# Designing a nanobody against an XRE family transcriptional regulator

The target is an XRE family transcriptional regulator from Pseudomonadota, possibly a single domain of it: MGEAMSDGKMVPPPEQVKATREAIQIVLGLKITAAQDWCAAALHTSRRSFQQWETGDRSMHPAFFELLKIKVALIEHT

The starting nanobody, numbered sequentially along its chain, is: QVQLVESGGGLVQTGDSLRLSCAASGRISSDFHMGWFRQAPGKERELVAAISNRGGITYYADFAKGRFTISRDNAKNMLYLRMSSLKPEDTAVYYCAAADLGKHGGDKYFGLYWGQGTQVTVSS

Here is the predicted structure of the unmutated complex.
């Protein structure tokens, strides 16, 4: 039907989830699966769940995406 | 707003070298970590190399180690990728990317700013 909403936030599109993981790859120097593991650990979930959110096989609850953005923002720069 | 423009792609032969350039403009700053991704048809986009905002730390994917060199010139807002010993499997569109971790005010760009890509084709 229409776009899914939860807690007044939009479900992130799979491409936005993937783009966030790709940014982590650049900042931390990680290959795809290691970056997916980092994201999954940050969210206290599994690599498989994170991969399913990247592909769109499952919708990522917006609360998880908000937490991911917070965790990403805490990464230090050199 | 960050704008990235790649150049230097083309058709080359196995064993050749090629240098890719990426001109960054707009409100770019030296606070951005930068890198090169590539995508071959039917494959996922993959990180080739990355370099820290100040240039002191580099990362290379396994397939790039010993053959590719990433560098940046922050005074000119340029990012480079020197590729040597090119192979047919290096054939892909190469993308310049700059990482925004949300420190520049917008949650829309928790991710990468991307260039348009430059095609590299390596014939056997």
């Amino acid at each position: 039907m229409g776009e899914a909403m939860s807690d007044g936030k939009m479900v992130p599109p799979p491409e936005q989830v993937k783009a966030t993981r790709e940014a982590i790859q650049i900042v931390l120097g990680l290959k795809i699966t290691a970056a997916q593991d980092w994201c999954a650990a940050a969210l206290h979930t599994s690599r498989r769940s994170f991969q399913q959110w990247e592909t769109g096989d499952r919708s990522m609850h917006p609360a998880f995406f908000e937490l991911l953005k917070i965790k990403v923002a805490l990464i230090e720069h050199t | 707003q960050v704008q990235l423009v790649e150049s230097g792609g083309g058709l080359v032969q196995t064993g050749d070298s090629l240098r890719l350039s990426c001109a960054a403009s707009g409100r770019i700053s030296s606070d951005f970590h930068m890198g090169w991704f590539r995508q071959a048809p039917g494959k996922e986009r993959e990180l080739v190399a990355a370099i820290s905002n100040r240039g002191g730390i580099t990362y290379y994917a396994d397939f790039a180690k010993g053959r590719f060199t990433i560098s940046r010139d922050n005074a000119k807002n340029m990012l480079y990728l020197r590729m040597s010993s090119l192979k047919p499997e290096d054939t892909a569109v190469y993308y310049c990317a700059a990482a925004d971790l949300g420190k520049h005010g917008g949650d829309k760009y928790f991710g990468l700013y991307w260039g348009q890509g430059t095609q590299v084709t390596v014939s056997s």

Every structure and outcome described here is a computational prediction rather than a measurement.

## The CDR loops and their neighbours

What happens when the binder changes from R to T at position 54 and L to A at position 101? The mutant ranks far lower than the starting design, which remains the template, the best design so far and the base for further mutations. Position 54 in CDR2 has no lasting target contact either way. In CDR3, L101 lies against the target's V27 and V72, whereas alanine meets E76 instead. The binder's D107 also comes close to the target's E66, so lost hydrophobic packing and charge repulsion may both contribute.

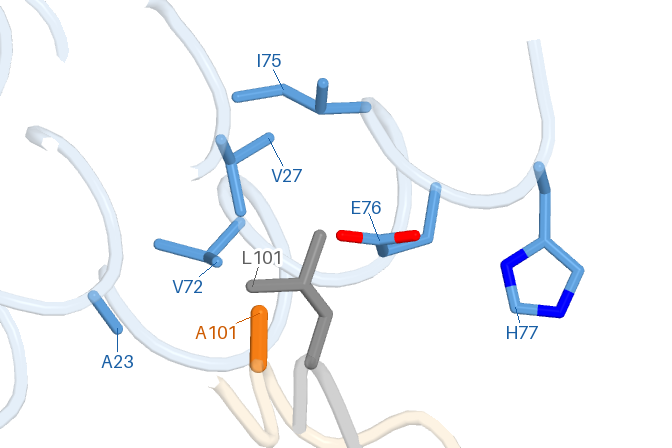
L to A at position 101, with the old side chain gray, the new one orange, and target residues including V27, V72 and E76 blue. Only one of the repeated predictions is pictured each time, with dashes for its possible hydrogen bonds; a bond that most other predictions lack is treated as absent in the text.

How about G to Y at position 35 with Y to I at position 59? Predicted affinity falls steeply. In the template, G35 grazes the target's I26 and Y59 rests on its G29. The mutant cannot be placed reliably, so crowding near I26 is only a guess.

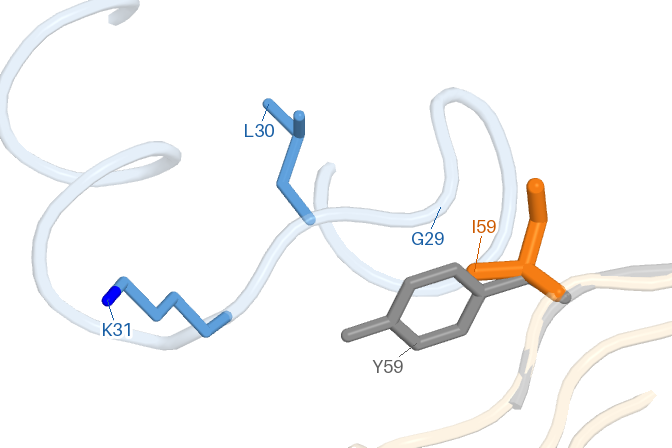
Y to I at position 59, overlaid on the template's pose near target G29, L30 and K31.

What comes of G to L at position 35, S to T at position 52 and A to L at position 97? Computed binding goes down sharply, leaving no dependable complex. S52 has no regular partner, but G35 and A97 both skim the target's I26. Two leucines may need more room than that spot offers.

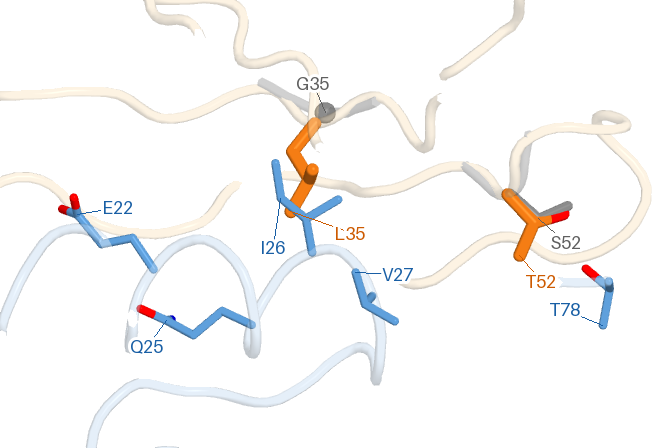
G to L at position 35 and S to T at position 52, overlaid on the template's pose with target Q25, I26 and V27.

## CDR3 along the target's helices

How does the binder take F to A at position 110 with G to D at position 111? It is far inferior by the score, and its placement becomes uncertain. F110 normally leans on the target's K69 and V72 and makes a backbone hydrogen bond to T20, while G111 brushes A19, T20 and A23. Removing the ring or forcing a charge against that helix could each be costly.

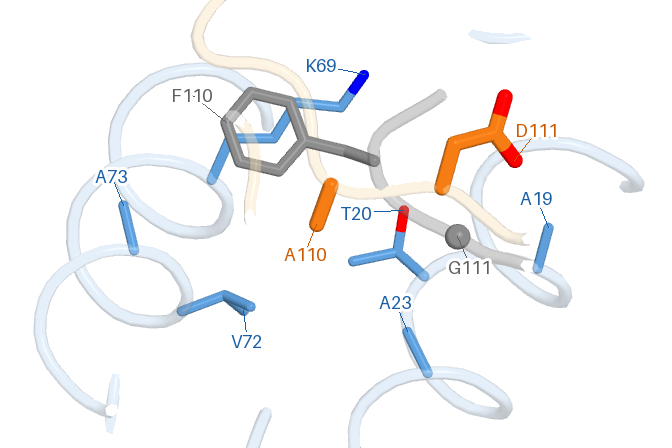
F to A at position 110 and G to D at position 111, beside target T20, A23, K69 and V72.

What follows from A to F at position 99, L to I at position 101 and L to Y at position 112? This mutant ranks far lower. Position 99 keeps the target's A23 but trades I26 for V27. Position 101 leaves the target's V27 and V72 for A73, and position 112 leaves E22, A23 and I26 for A19. Poorer coverage of I26 is one plausible cause.

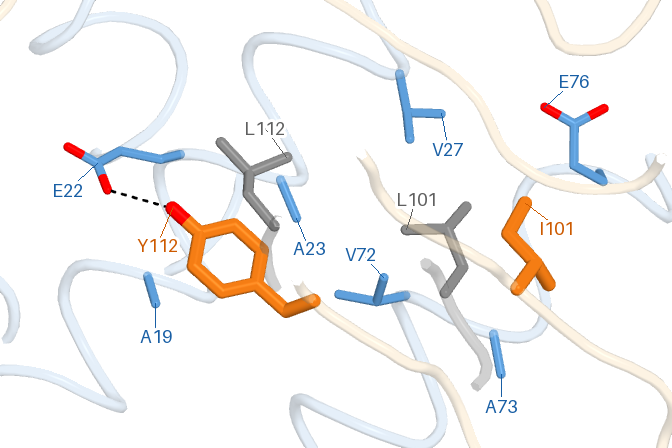
L to I at position 101 and L to Y at position 112, with target A19, A23, V72 and A73.

## Around the target's I26 and V27

Where do H to F at position 33, G to R at position 35 and F to H at position 110 lead? Predicted affinity falls a long way, with no trustworthy arrangement to inspect. The template's H33 touches the target's V27 and hydrogen bonds to its H77, a bond that a phenylalanine side chain cannot make. Arginine would also bring bulk and charge toward the target's hydrophobic I26.

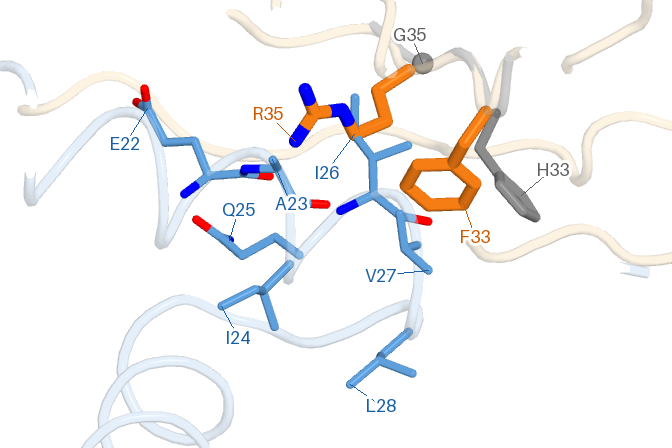
H to F at position 33 and G to R at position 35, superposed on the template's pose by target I26 and V27.

And A to F at position 50, A to N at position 99 and G to R at position 111? The result is much inferior by the score and has no reliable docking. A50 and A99 both sit against the target's I26, and G111 lies near its A23. All three replacements are larger and might hold that helix away.

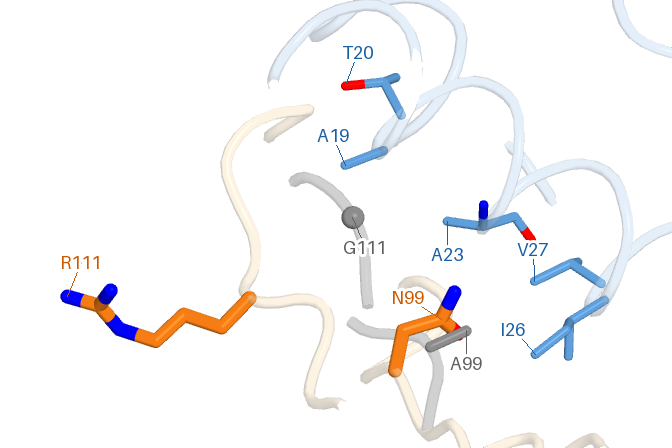
A to N at position 99 and G to R at position 111, superposed on the template's pose by target T20, A23 and I26.

What does A to D at position 97 do alongside L to I at position 101? Computed binding goes down heavily, and the geometry is unresolved. Aspartate may bury a charge beside the target's I26, while isoleucine branches closer to the backbone than leucine and could fit the target's V27 and V72 differently.

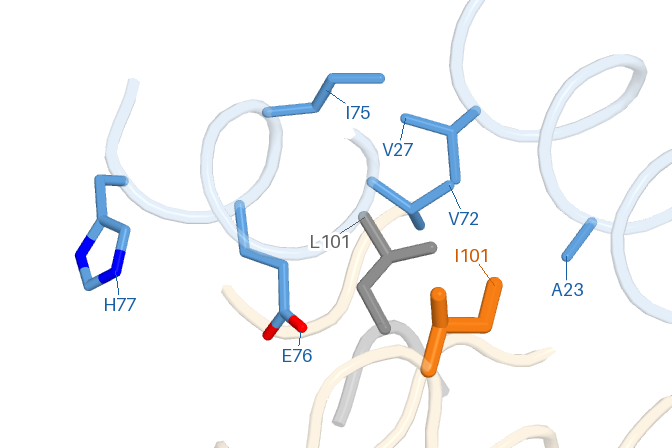
L to I at position 101, near target V27, V72 and E76.

How do A to K at position 50 and A to M at position 97 fare? They rank far lower, without a convincing model of the complex. Both alanines face the target's I26, A50 more closely. Long side chains may fill the hollow that I26 occupies, and lysine is expensive to bury.

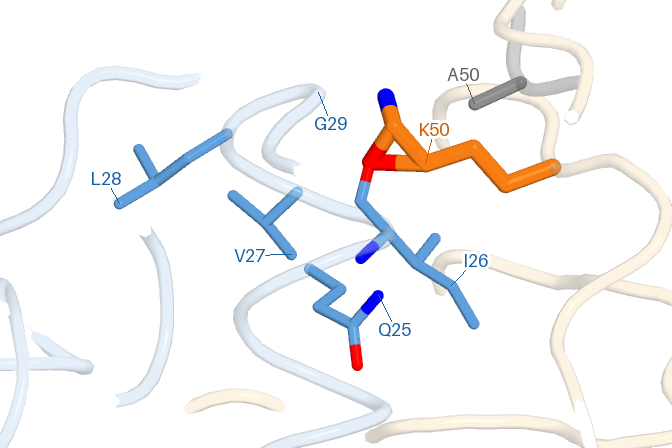
A to K at position 50, next to target Q25, I26 and G29.

What about D to S at position 31 with L to E at position 112? Predicted affinity falls sharply, and the binding mode is unclear. D31 has no consistent contact, but L112 covers the target's E22, A23 and I26. Glutamate would replace a hydrophobic group with a negative charge near E22, which suggests repulsion.

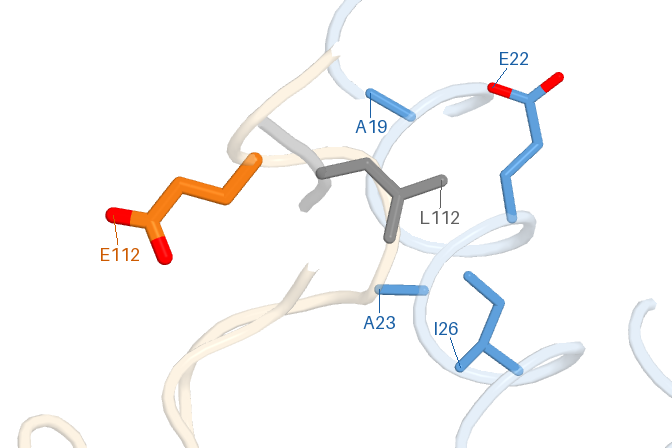
L to E at position 112, set on the template's pose beside target E22, A23 and I26.

What is the effect of G to W at position 35 with A to Y at position 99? The pair is far inferior by the score. The small original residues lie by the target's I26, with A99 also meeting A23. Two large rings could overfill this space, though the predicted complex is too uncertain to show it.

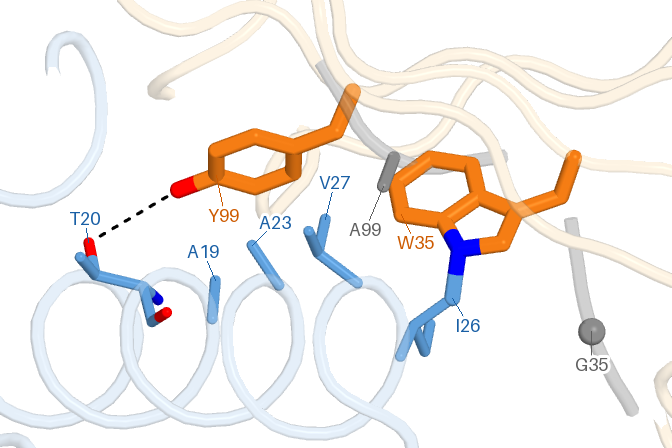
A to Y at position 99 and G to W at position 35, with target A23, I26 and V27.

How does a mutant with D to I at position 31, G to N at position 35 and L to V at position 101 compare? Computed binding goes down a great deal, and no credible placement emerges. Position 31 starts without a stable partner, asparagine adds a polar group near the target's I26, and valine shortens the reach toward its V27 and V72. These effects cannot be separated.

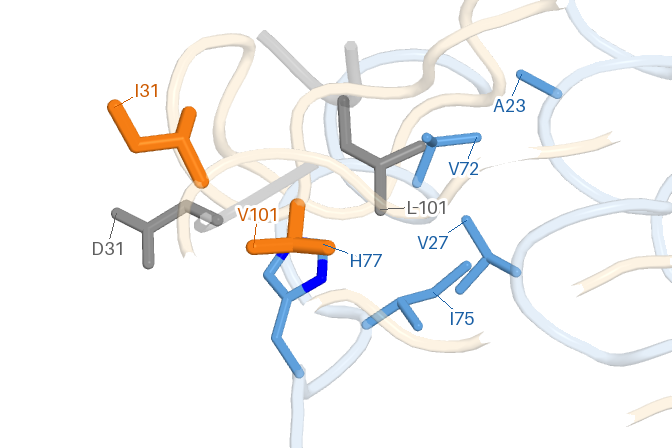
L to V at position 101 and D to I at position 31, set on the template's pose with target V27, V72 and H77.

## The centre and rim of the interface

What results from R to S at position 54, K to I at position 103 and F to A at position 110? The mutant ranks lower. Position 54 still has no regular partner, and position 103 loses its faint touch on the target's A73 and I75. A110 keeps the backbone hydrogen bond to the target's T20 and the contact with K69 but no longer reaches V72, which may explain part of the drop.

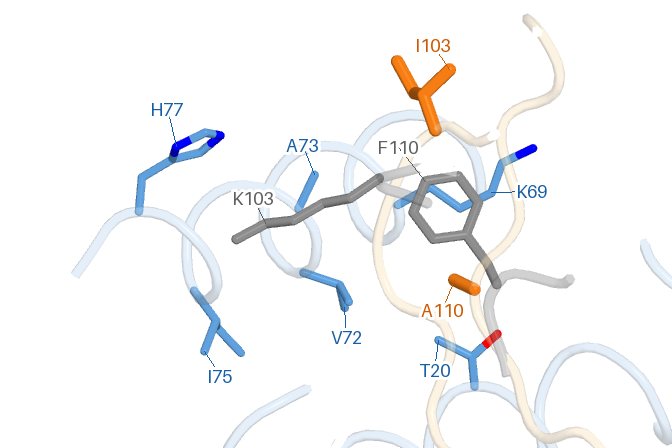
F to A at position 110 and K to I at position 103, with target T20, K69, V72 and A73.

What if D to S at position 31 is paired with A to L at position 99? Predicted affinity rises, and this mutant becomes the template. Position 31 remains without a lasting contact, and L99 meets the target's A23 but is no longer snug against I26. In the binder's framework, F37 gains the target's Q25 and L47 gains G29, while L112 in CDR3 lets go of E22 and A23. The nanobody seems to settle differently, but these mixed changes do not clearly explain the gain.

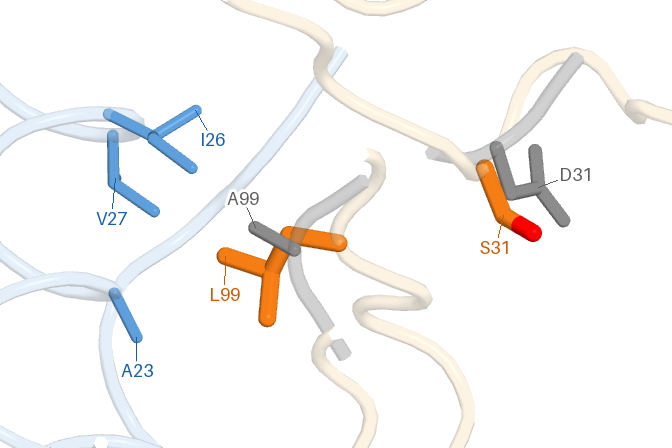
A to L at position 99 and D to S at position 31, with target A23, I26 and V27.

How does this template respond to L to D at position 99 and L to F at position 101? Computed binding goes down steeply, and the mutant has no dependable orientation. The leucines rest on the target's A23 and V27 respectively. Aspartate is probably a poor match for this nonpolar patch, and the ring may crowd it.

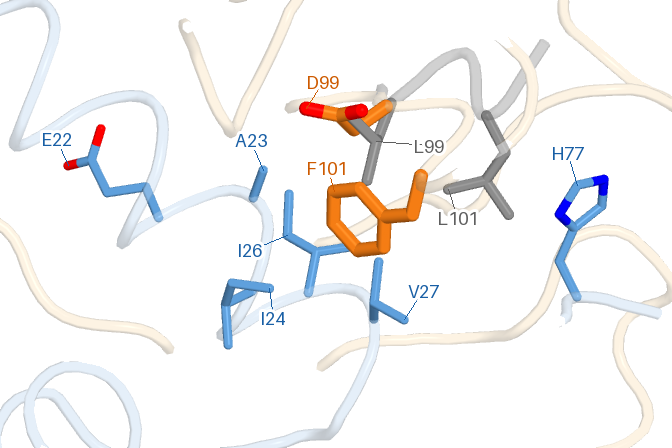
L to F at position 101 and L to D at position 99, overlaid on the template's pose by target A23, I26 and V27.

## Facing the target's C-terminal helix

What do H to R at position 33 and K to I at position 103 bring? The mutant is superior by the score, and both mutations join the template. H33 had been only skimming the target's I26, V27 and H77, whereas R33 settles against V27. Position 103 goes from no regular contact to a light touch on H77, and the binder's Y109 picks up the target's K69. Arginine's longer reach may help, though neither mutation is tested alone.

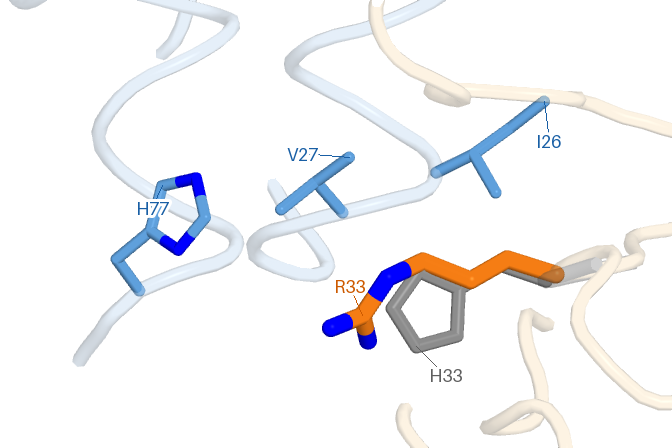
H to R at position 33, beside target I26, V27 and H77.

How do L to V at position 99 and F to A at position 110 turn out? Predicted affinity falls, so the template is unchanged. In this template L99 contacts the target's A23 and I26, and valine keeps both and adds V27. F110, however, spans the target's T20, A23, K69 and V72, of which alanine retains only T20. Losing that bridge between two helices is a likely reason.

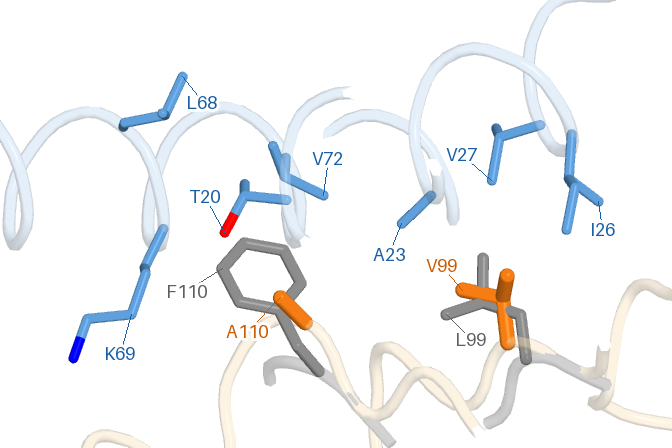
L to V at position 99 and F to A at position 110, with target T20, A23, I26, K69 and V72.

What happens with L to V at position 101, D to Y at position 107 and K to Y at position 108? Computed binding goes up, and all three mutations are kept. L101 was meeting the target's E76, and V101 adds V72 and A73. Position 107 has no consistent partner before or after. K108 had none either, but Y108 lies along the target's E66, K69 and I70 and hydrogen bonds to E66 and K69, a role suited to a ring with a polar tip. The binder's I103 gains the target's A73 and L74, while Y109 releases K69. Broader coverage of this helix plausibly explains the gain. V101 also appeared in a much lower-ranked mutant, so it is no guarantee by itself.

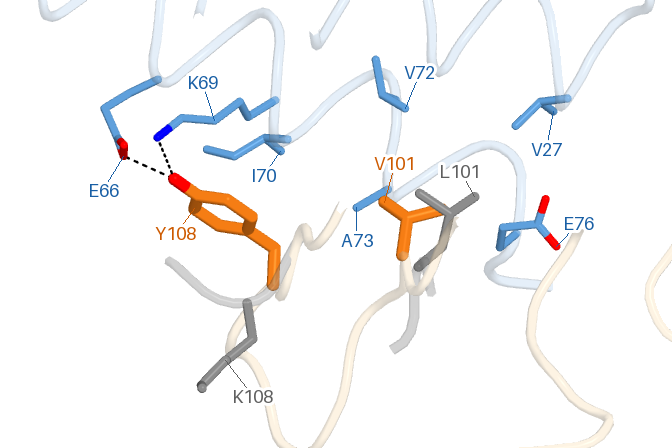
L to V at position 101 and K to Y at position 108, with target E66, K69, I70, V72, A73 and E76.

## The whole interface

The best design ranks far higher than the start and has a confidently predicted interface. It carries S31, R33, L99, V101, I103, Y107 and Y108: QVQLVESGGGLVQTGDSLRLSCAASGRISSSFRMGWFRQAPGKERELVAAISNRGGITYYADFAKGRFTISRDNAKNMLYLRMSSLKPEDTAVYYCAALDVGIHGGYYYFGLYWGQGTQVTVSS

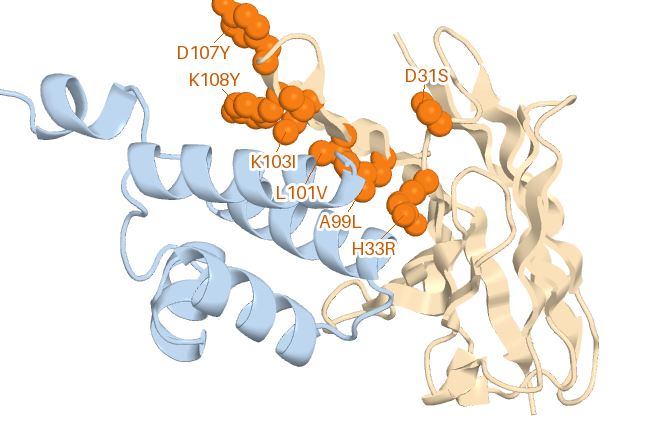
The final complex, with the target pale blue, the binder pale orange and the side chains that differ from the start as orange spheres.

The predictions favor a binder that covers two target helices. On the first, the binder's hydrophobic F37, A50 and L99 surround the target's I26, with L47 at Q25, L112 at A19 and W114 at E22. The binder's E44 and R45 form salt bridges with the target's K18 and E22, and Y59 hydrogen bonds to the backbone of G29 just beyond the helix.

On the second helix, the predictions favor aliphatic side chains at binder positions 101 and 103 and a hydrogen-bonding aromatic at 108. Two binder residues link the helices: F110 through its ring, and R33 through contact with the target's V27 and a salt bridge to E76.

Because mutations always came in groups, the cautions are inferences. The predictions favor keeping binder positions 35, 50, 97 and 111 small, and a medium-sized hydrophobic residue at 99 over an aromatic or polar one. They disfavor removing the phenylalanine at 110, placing charge against the target's A23 and I26, or bringing acidic side chains close to its E22 and E66.